Side-chain substitutions in a minibinder against Sm protein F

The surface of Sm protein F covered by this 92-residue minibinder comprises the exposed edge of a beta strand, a short helix beside it and the loop leading into that helix. The target comes from the BOP clade. All structures and outcomes described here come from computation rather than measurement.

Target sequence: MATVPVNPKPFLNNLTGKPVIVKLKWGMEYKGYLVSVDSYMNLQLANTEEYIDGQFSGNLGEILIRCNNVMYMRGVPEDTEIEDAE

Starting binder sequence: PIQEITVELSEDLTMTLRLDGEEATLTIDDDGEIYDVVFNIKGPPILFFAGNDIILVRRISDDLLNINIFDREGNFEDSVFYRIEDGVISLQ

This is the structural model for those sequences.
Amino acid sequence: MATVPVNPKPFLNNLTGKPVIVKLKWGMEYKGYLVSVDSYMNLQLANTEEYIDGQFSGNLGEILIRCNNVMYMRGVPEDTEIEDAE
Amino acid sequence: PIQEITVELSEDLTMTLRLDGEEATLTIDDDGEIYDVVFNIKGPPILFFAGNDIILVRRISDDLLNINIFDREGNFEDSVFYRIEDGVISLQ
Repeated sequence: MATVPVNPKPFLNNLTGKPVIVKLKWGMEYKGYLVSVDSYMNLQLANTEEYIDGQFSGNLGEILIRCNNVMYMRGVPEDTEIEDAE
Repeated sequence: PIQEITVELSEDLTMTLRLDGEEATLTIDDDGEIYDVVFNIKGPPILFFAGNDIILVRRISDDLLNINIFDREGNFEDSVFYRIEDGVISLQ
């Protein structure tokens, strides 16, 4: 196969300047712009919104997320509708 | 219909992909420690931190999903490809 594996650091660097969603092991989700990624994959976000149990909890502005707290991270899809019935 | 395929990556590490329509669940069992993530199979790539492993999930074509597995230092460990045809998944 001619496909070269995409490594975690280049993947994160490609998201810099773009909106992301970061889920923490502790249940919180953060939606914001990825400002920087350091050599240990710690993440700096700007214009950051906090979500708890899918509900907006507040605007945190600029935050630093230490890598060891991250469960997963992804770019923001354009269609983000959530079907929570209640 | 619900589809599920488990791959044994090493003696103590297994990976299961479960697909229900467009909803996918990737589960990592690392020596009894369970990590999972739910994502849209047609969605953007996701970087998933499963214990001692970093996992990058990418849809690389209309019918091919790639999962690259790294250690916490970013060293490549393994790569798995799932083929998705007409809603049916299979190991490539």

The binder's fifth strand pairs with the target's edge, forming backbone hydrogen bonds from binder L47 and F49 to target M73 and M71, respectively. Its sixth and seventh strands cover the target's N-terminal loop and helix. Each variant is made from, and compared with, the best design so far, called the parent.

The first variant, L56->D/R58->H/F70->Q, alters the sixth and seventh strands, where L56 touches target V6 and F11, R58 touches target V6, and F70 lies against target N7 and P8. It ranks far lower than the parent. No reliable complex is predicted, plausibly because charged and polar groups replace the cover over a largely nonpolar patch.

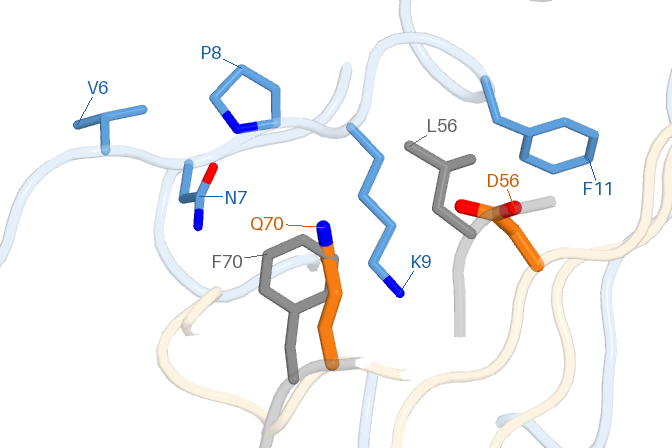
Binder F70->Q and L56->D beside target V6, N7, P8 and F11, with old side chains gray, new ones orange and target residues blue. These views use one predicted model apiece and draw its polar contacts as dashes; only those that persist from model to model count as bonds in the text.

In P44->L/I46->L/I54->T, the original residues contact target P77, target Y72 and R74, and target P8 and M41, respectively. This variant ranks lower. Binder L44 has no stable partner, L46 keeps the same neighbors, and T54 reaches only target P8, which binder L47 no longer touches. Losing a loop-stiffening proline or adding a hydroxyl at a nonpolar site may contribute.

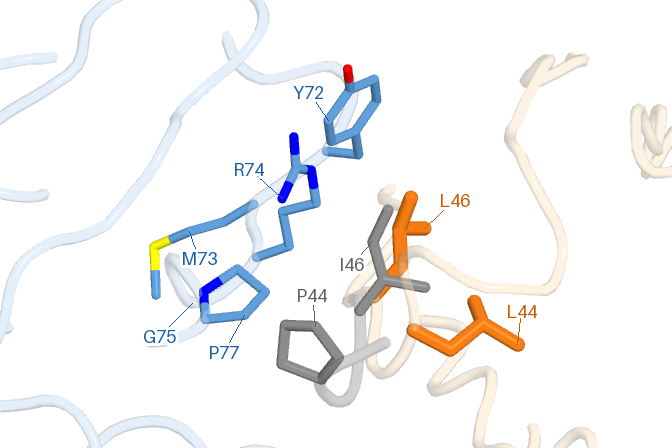
Binder I46->L and P44->L with target Y72, R74 and P77.

L47->Y/F49->R/F76->W changes both strand-pairing residues. Binder L47 rests on target P8, F11 and L12, F49 rests on target V70 and M71, and F76 has no consistent contact. The result is expected to be a weaker binder. The pairing survives, Y47 shifts from target P8 toward V70 and M73, and R49 hydrogen bonds to the backbone of target C67. That bond may not repay the cost of partly burying a charge.

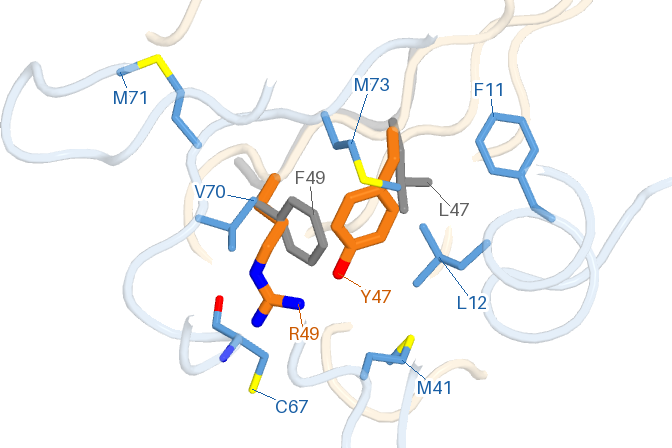
Binder L47->Y and F49->R with target F11, L12, C67, V70 and M73.

Of the residues replaced in I34->T/F70->Y/E73->D, only F70 consistently meets the target, at N7 and P8. The variant ranks worse and cannot be placed with confidence. The added hydroxyl at position 70 may be unwelcome, but there are no contacts from which to judge.

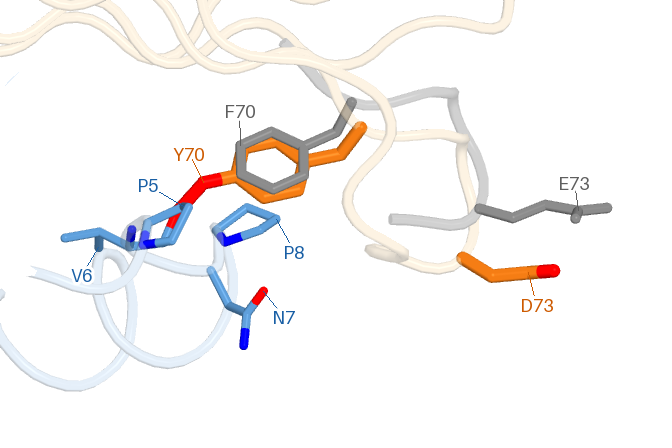
Binder F70->Y and E73->D near target P5, V6, N7 and P8.

I54->V/V57->I/I60->V exchanges similar side chains along the sixth strand, where I54 touches target P8 and M41 and the other two lack steady partners. It ranks higher and becomes the parent. V54 retains target P8 alone, while binder N68 gains target P5 and binder F70 gains target V6. A smaller, still nonpolar residue may let the sheet settle against the target's loop, although the three substitutions cannot be separated.

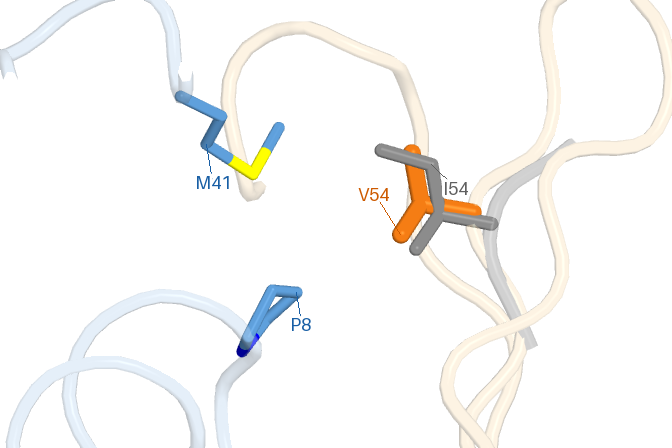
Binder I54->V with target P8 and M41.

Next comes D53->K/R58->E/G74->D. Binder D53 has no regular contact, R58 lies on target V6, and G74 only grazes target N7. This variant is expected to be a stronger binder, and all three substitutions are carried forward. K53 and E58 make no lasting contact, whereas D74 lies against target N7 and K9, with hydrogen bonds from its own backbone to N7 and to the backbone of K9. Aspartate suits the free amide groups at the start of a helix, making it a plausible, though not isolated, source of the gain.

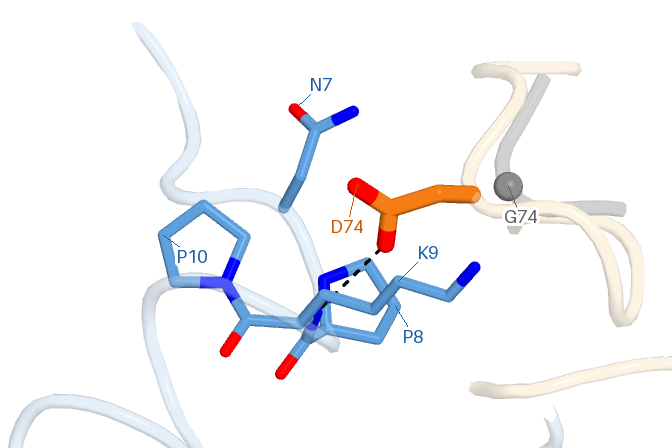
Binder G74->D with target N7, P8, K9 and P10.

V37->Q/I46->V/F70->K replaces V37, which touches target Y72, I46, which spans target Y72 and R74, and F70, which covers target N7 and P8. It ranks below the parent. These contacts persist and others appear, including a hydrogen bond from Q37 to target K23, but binder N68 leaves target P5 and binder D74 loses its bond to target N7. The losses along the target's loop may outweigh the additions.

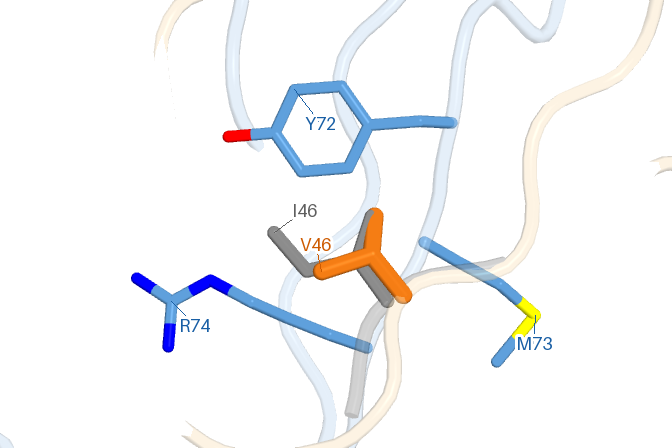
Binder I46->V with target Y72, M73 and R74.

L47->F/F48->Y/F49->M rewrites the middle of the paired strand. In the parent, L47 meets target P8, F11 and L12, F48 meets target Y72, and F49 now meets target M41 as well as V70 and M71. A much weaker binder is expected. F47 and Y48 gain neighbors and the backbone pairing holds, but M49 packs against target V70 alone. A flexible methionine probably fills this site less well than a ring, and the larger F47 may crowd the helix.

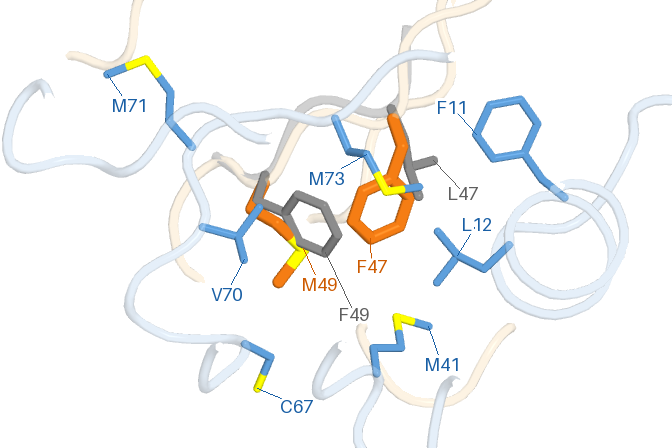
Binder L47->F and F49->M with target F11, L12, M41, V70 and M73.

In P44->W/D71->E/D74->E, the proline only brushes target R74 and G75, D71 has no steady partner, and D74 bonds to target N7 and K9. The variant ranks far worse. The binder shifts position, and none of the new side chains holds a contact. The extra methylene of E74 may spoil the fit at the start of the helix.

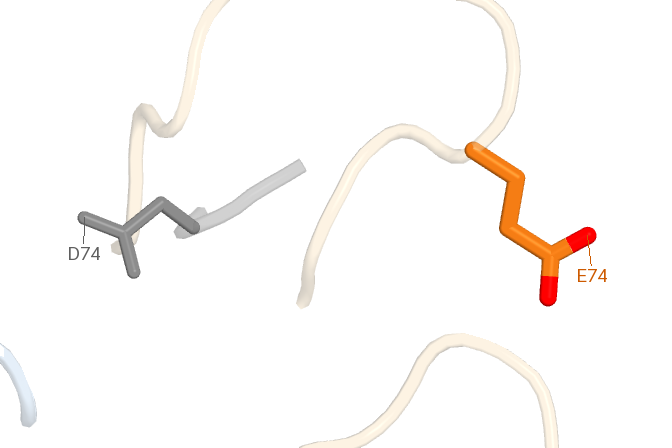
Binder D74->E, with the parent laid onto the variant's pose and no target residue near enough to draw.

L56->W/D71->S/R72->I involves L56, on target V6 and F11, the noncontacting D71, and R72, whose positive charge sits near that of target K25. This combination ranks lower. In a shifted pose, I72 reaches target Y40 and M41 and W56 takes up target P8 alongside F11, while binder L47 and V54 lose P8 and L47 also loses target L12. The bulky indole may displace its neighbors, offsetting any relief of charge repulsion.

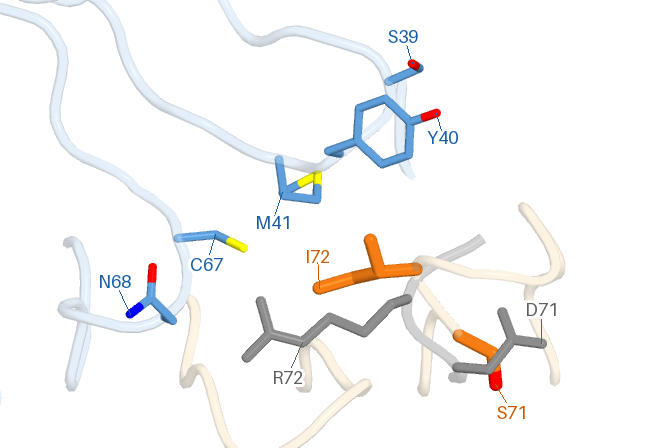
Binder R72->I and D71->S with target S39, Y40 and M41.

With P45->G/F48->L/R72->H, the same arginine changes along with P45, which lies on target F11, and F48, which lies on target Y72. The design ranks far lower. G45 only skims the target, H72 has no stable contact, and L48 still meets target Y72, while binder F49 stops packing against target M71. A looser loop and the loss of an aromatic pair are both plausible causes.

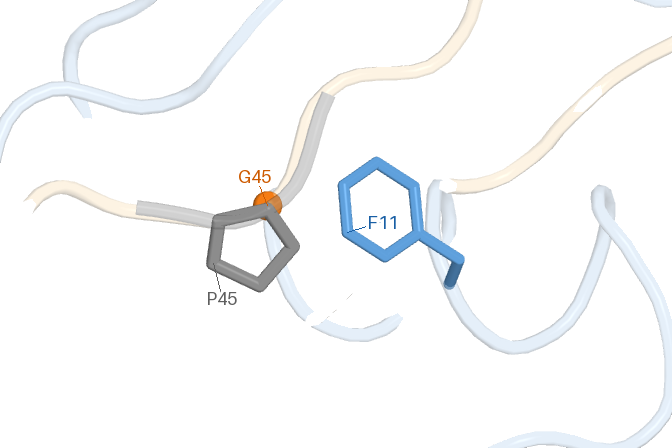
Binder P45->G beside target F11.

V37->R/L47->A/F49->E replaces the valine on target Y72, the leucine on the target's helix and the phenylalanine on target M41, V70 and M71. It ranks far worse, and no dependable binding arrangement emerges. Alanine probably leaves a gap, while glutamate brings a charge to a hydrophobic site.

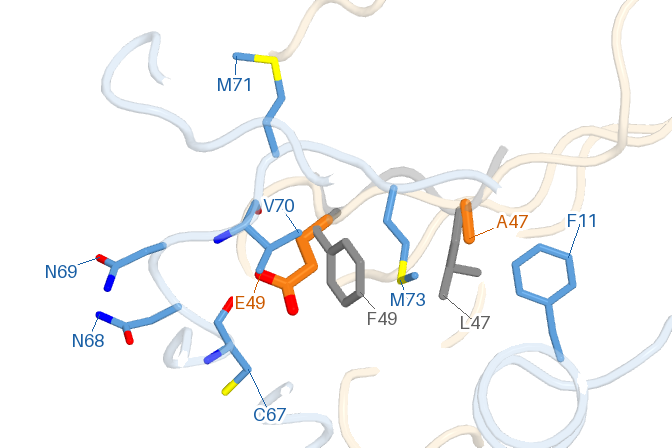
Binder L47->A and F49->E, laid onto the parent's pose, with target F11, V70, M71 and M73.

In I46->D/F49->Y/V60->A, I46 starts against target Y72 and R74, F49 against target M41, V70 and M71, and V60 without a regular partner. The variant is expected to be a far weaker binder. D46 forms a salt bridge with target R74 but leaves Y72, and Y49 hydrogen bonds to the backbone of target M41 while trading packing on M71 for C67. The new polar interactions apparently fail to compensate for the nonpolar packing they replace.

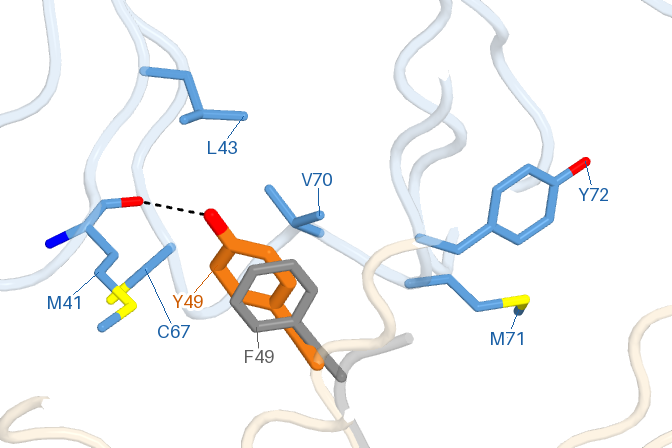
Binder F49->Y with target M41, C67, V70 and M71.

F49->V/D71->T/D74->E changes that phenylalanine again, together with the noncontacting D71 and the aspartate on target N7 and K9. It ranks far below the parent. V49 keeps only its backbone bond to target M71, and E74 touches target P8 and K9 without hydrogen bonding. Valine seems too short for its site, and glutamate too long for its own.

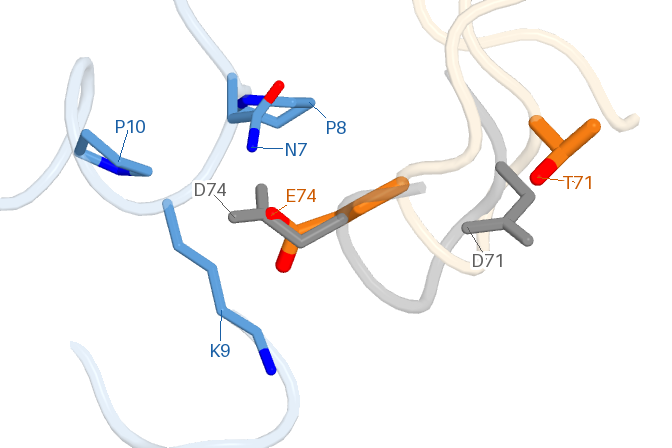
Binder D74->E and D71->T with target N7, P8 and K9.

For F48->W/V60->L/F70->K, the original rings lie on target Y72 and on target N7 and P8, respectively, and V60 has no firm contact. The ranking is much lower. The pose moves, with W48 still on target Y72, L60 reaching target T3 and P5, and K70 meeting target P8 and M41. As in the earlier lysine variant, binder N68 loses target P5 and binder D74 loses its bond to target N7, suggesting that F70 helps position this region.

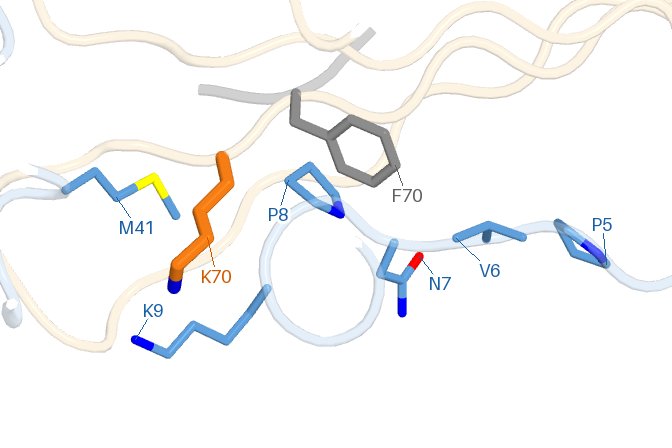
Binder F70->K with target P5, N7, P8 and M41.

I46->E/F49->I/D74->Q alters the residues facing target Y72 and R74, target M41, V70 and M71, and target N7 and K9, respectively. It ranks far worse. No trustworthy complex is obtained, so the cause is uncertain, though the loss of both nonpolar fit and the aspartate's hydrogen bonding would agree with earlier variants.

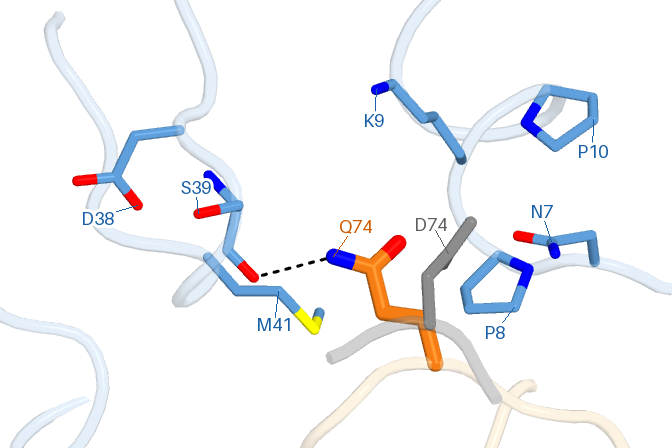
Binder D74->Q with target N7, P8, K9 and P10.

The best design overall is the sixth variant, which carries D53->K/I54->V/V57->I/R58->E/I60->V/G74->D. It ranks far higher than the starting binder, and its interface is predicted with moderate confidence.

Final binder sequence: PIQEITVELSEDLTMTLRLDGEEATLTIDDDGEIYDVVFNIKGPPILFFAGNKVILIERVSDDLLNINIFDREDNFEDSVFYRIEDGVISLQ

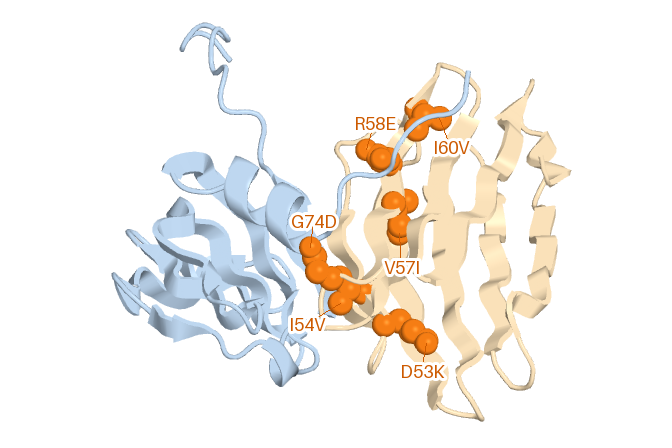
The final complex, with the target pale blue, the binder pale orange and side chains that differ from the start as orange spheres.

Because every variant combines substitutions, preferences at single positions remain inferences. The predictions favor a binder strand that pairs with target M71 and M73 and carries closely fitting hydrophobic side chains: I46 across target Y72 and R74, L47 against the helix, F48 on target Y72, and F49 among target M41, V70 and M71. Every variant replacing F49 ranks lower, whether the replacement is aliphatic, charged or tyrosine. Over the target's N-terminal loop and helix, the favored binder residues are a rigid P45, a small nonpolar V54, a medium-sized L56, an aromatic F70 and a short, hydrogen-bonding D74.

The predictions argue against charges at binder positions 46, 49, 56 and 70, against enlarging or trimming the side chains at 47 to 49, and against lengthening the aspartate at 74. They favor keeping the nonpolar center intact and placing polar side-chain interactions at its rim, where the target's helix begins.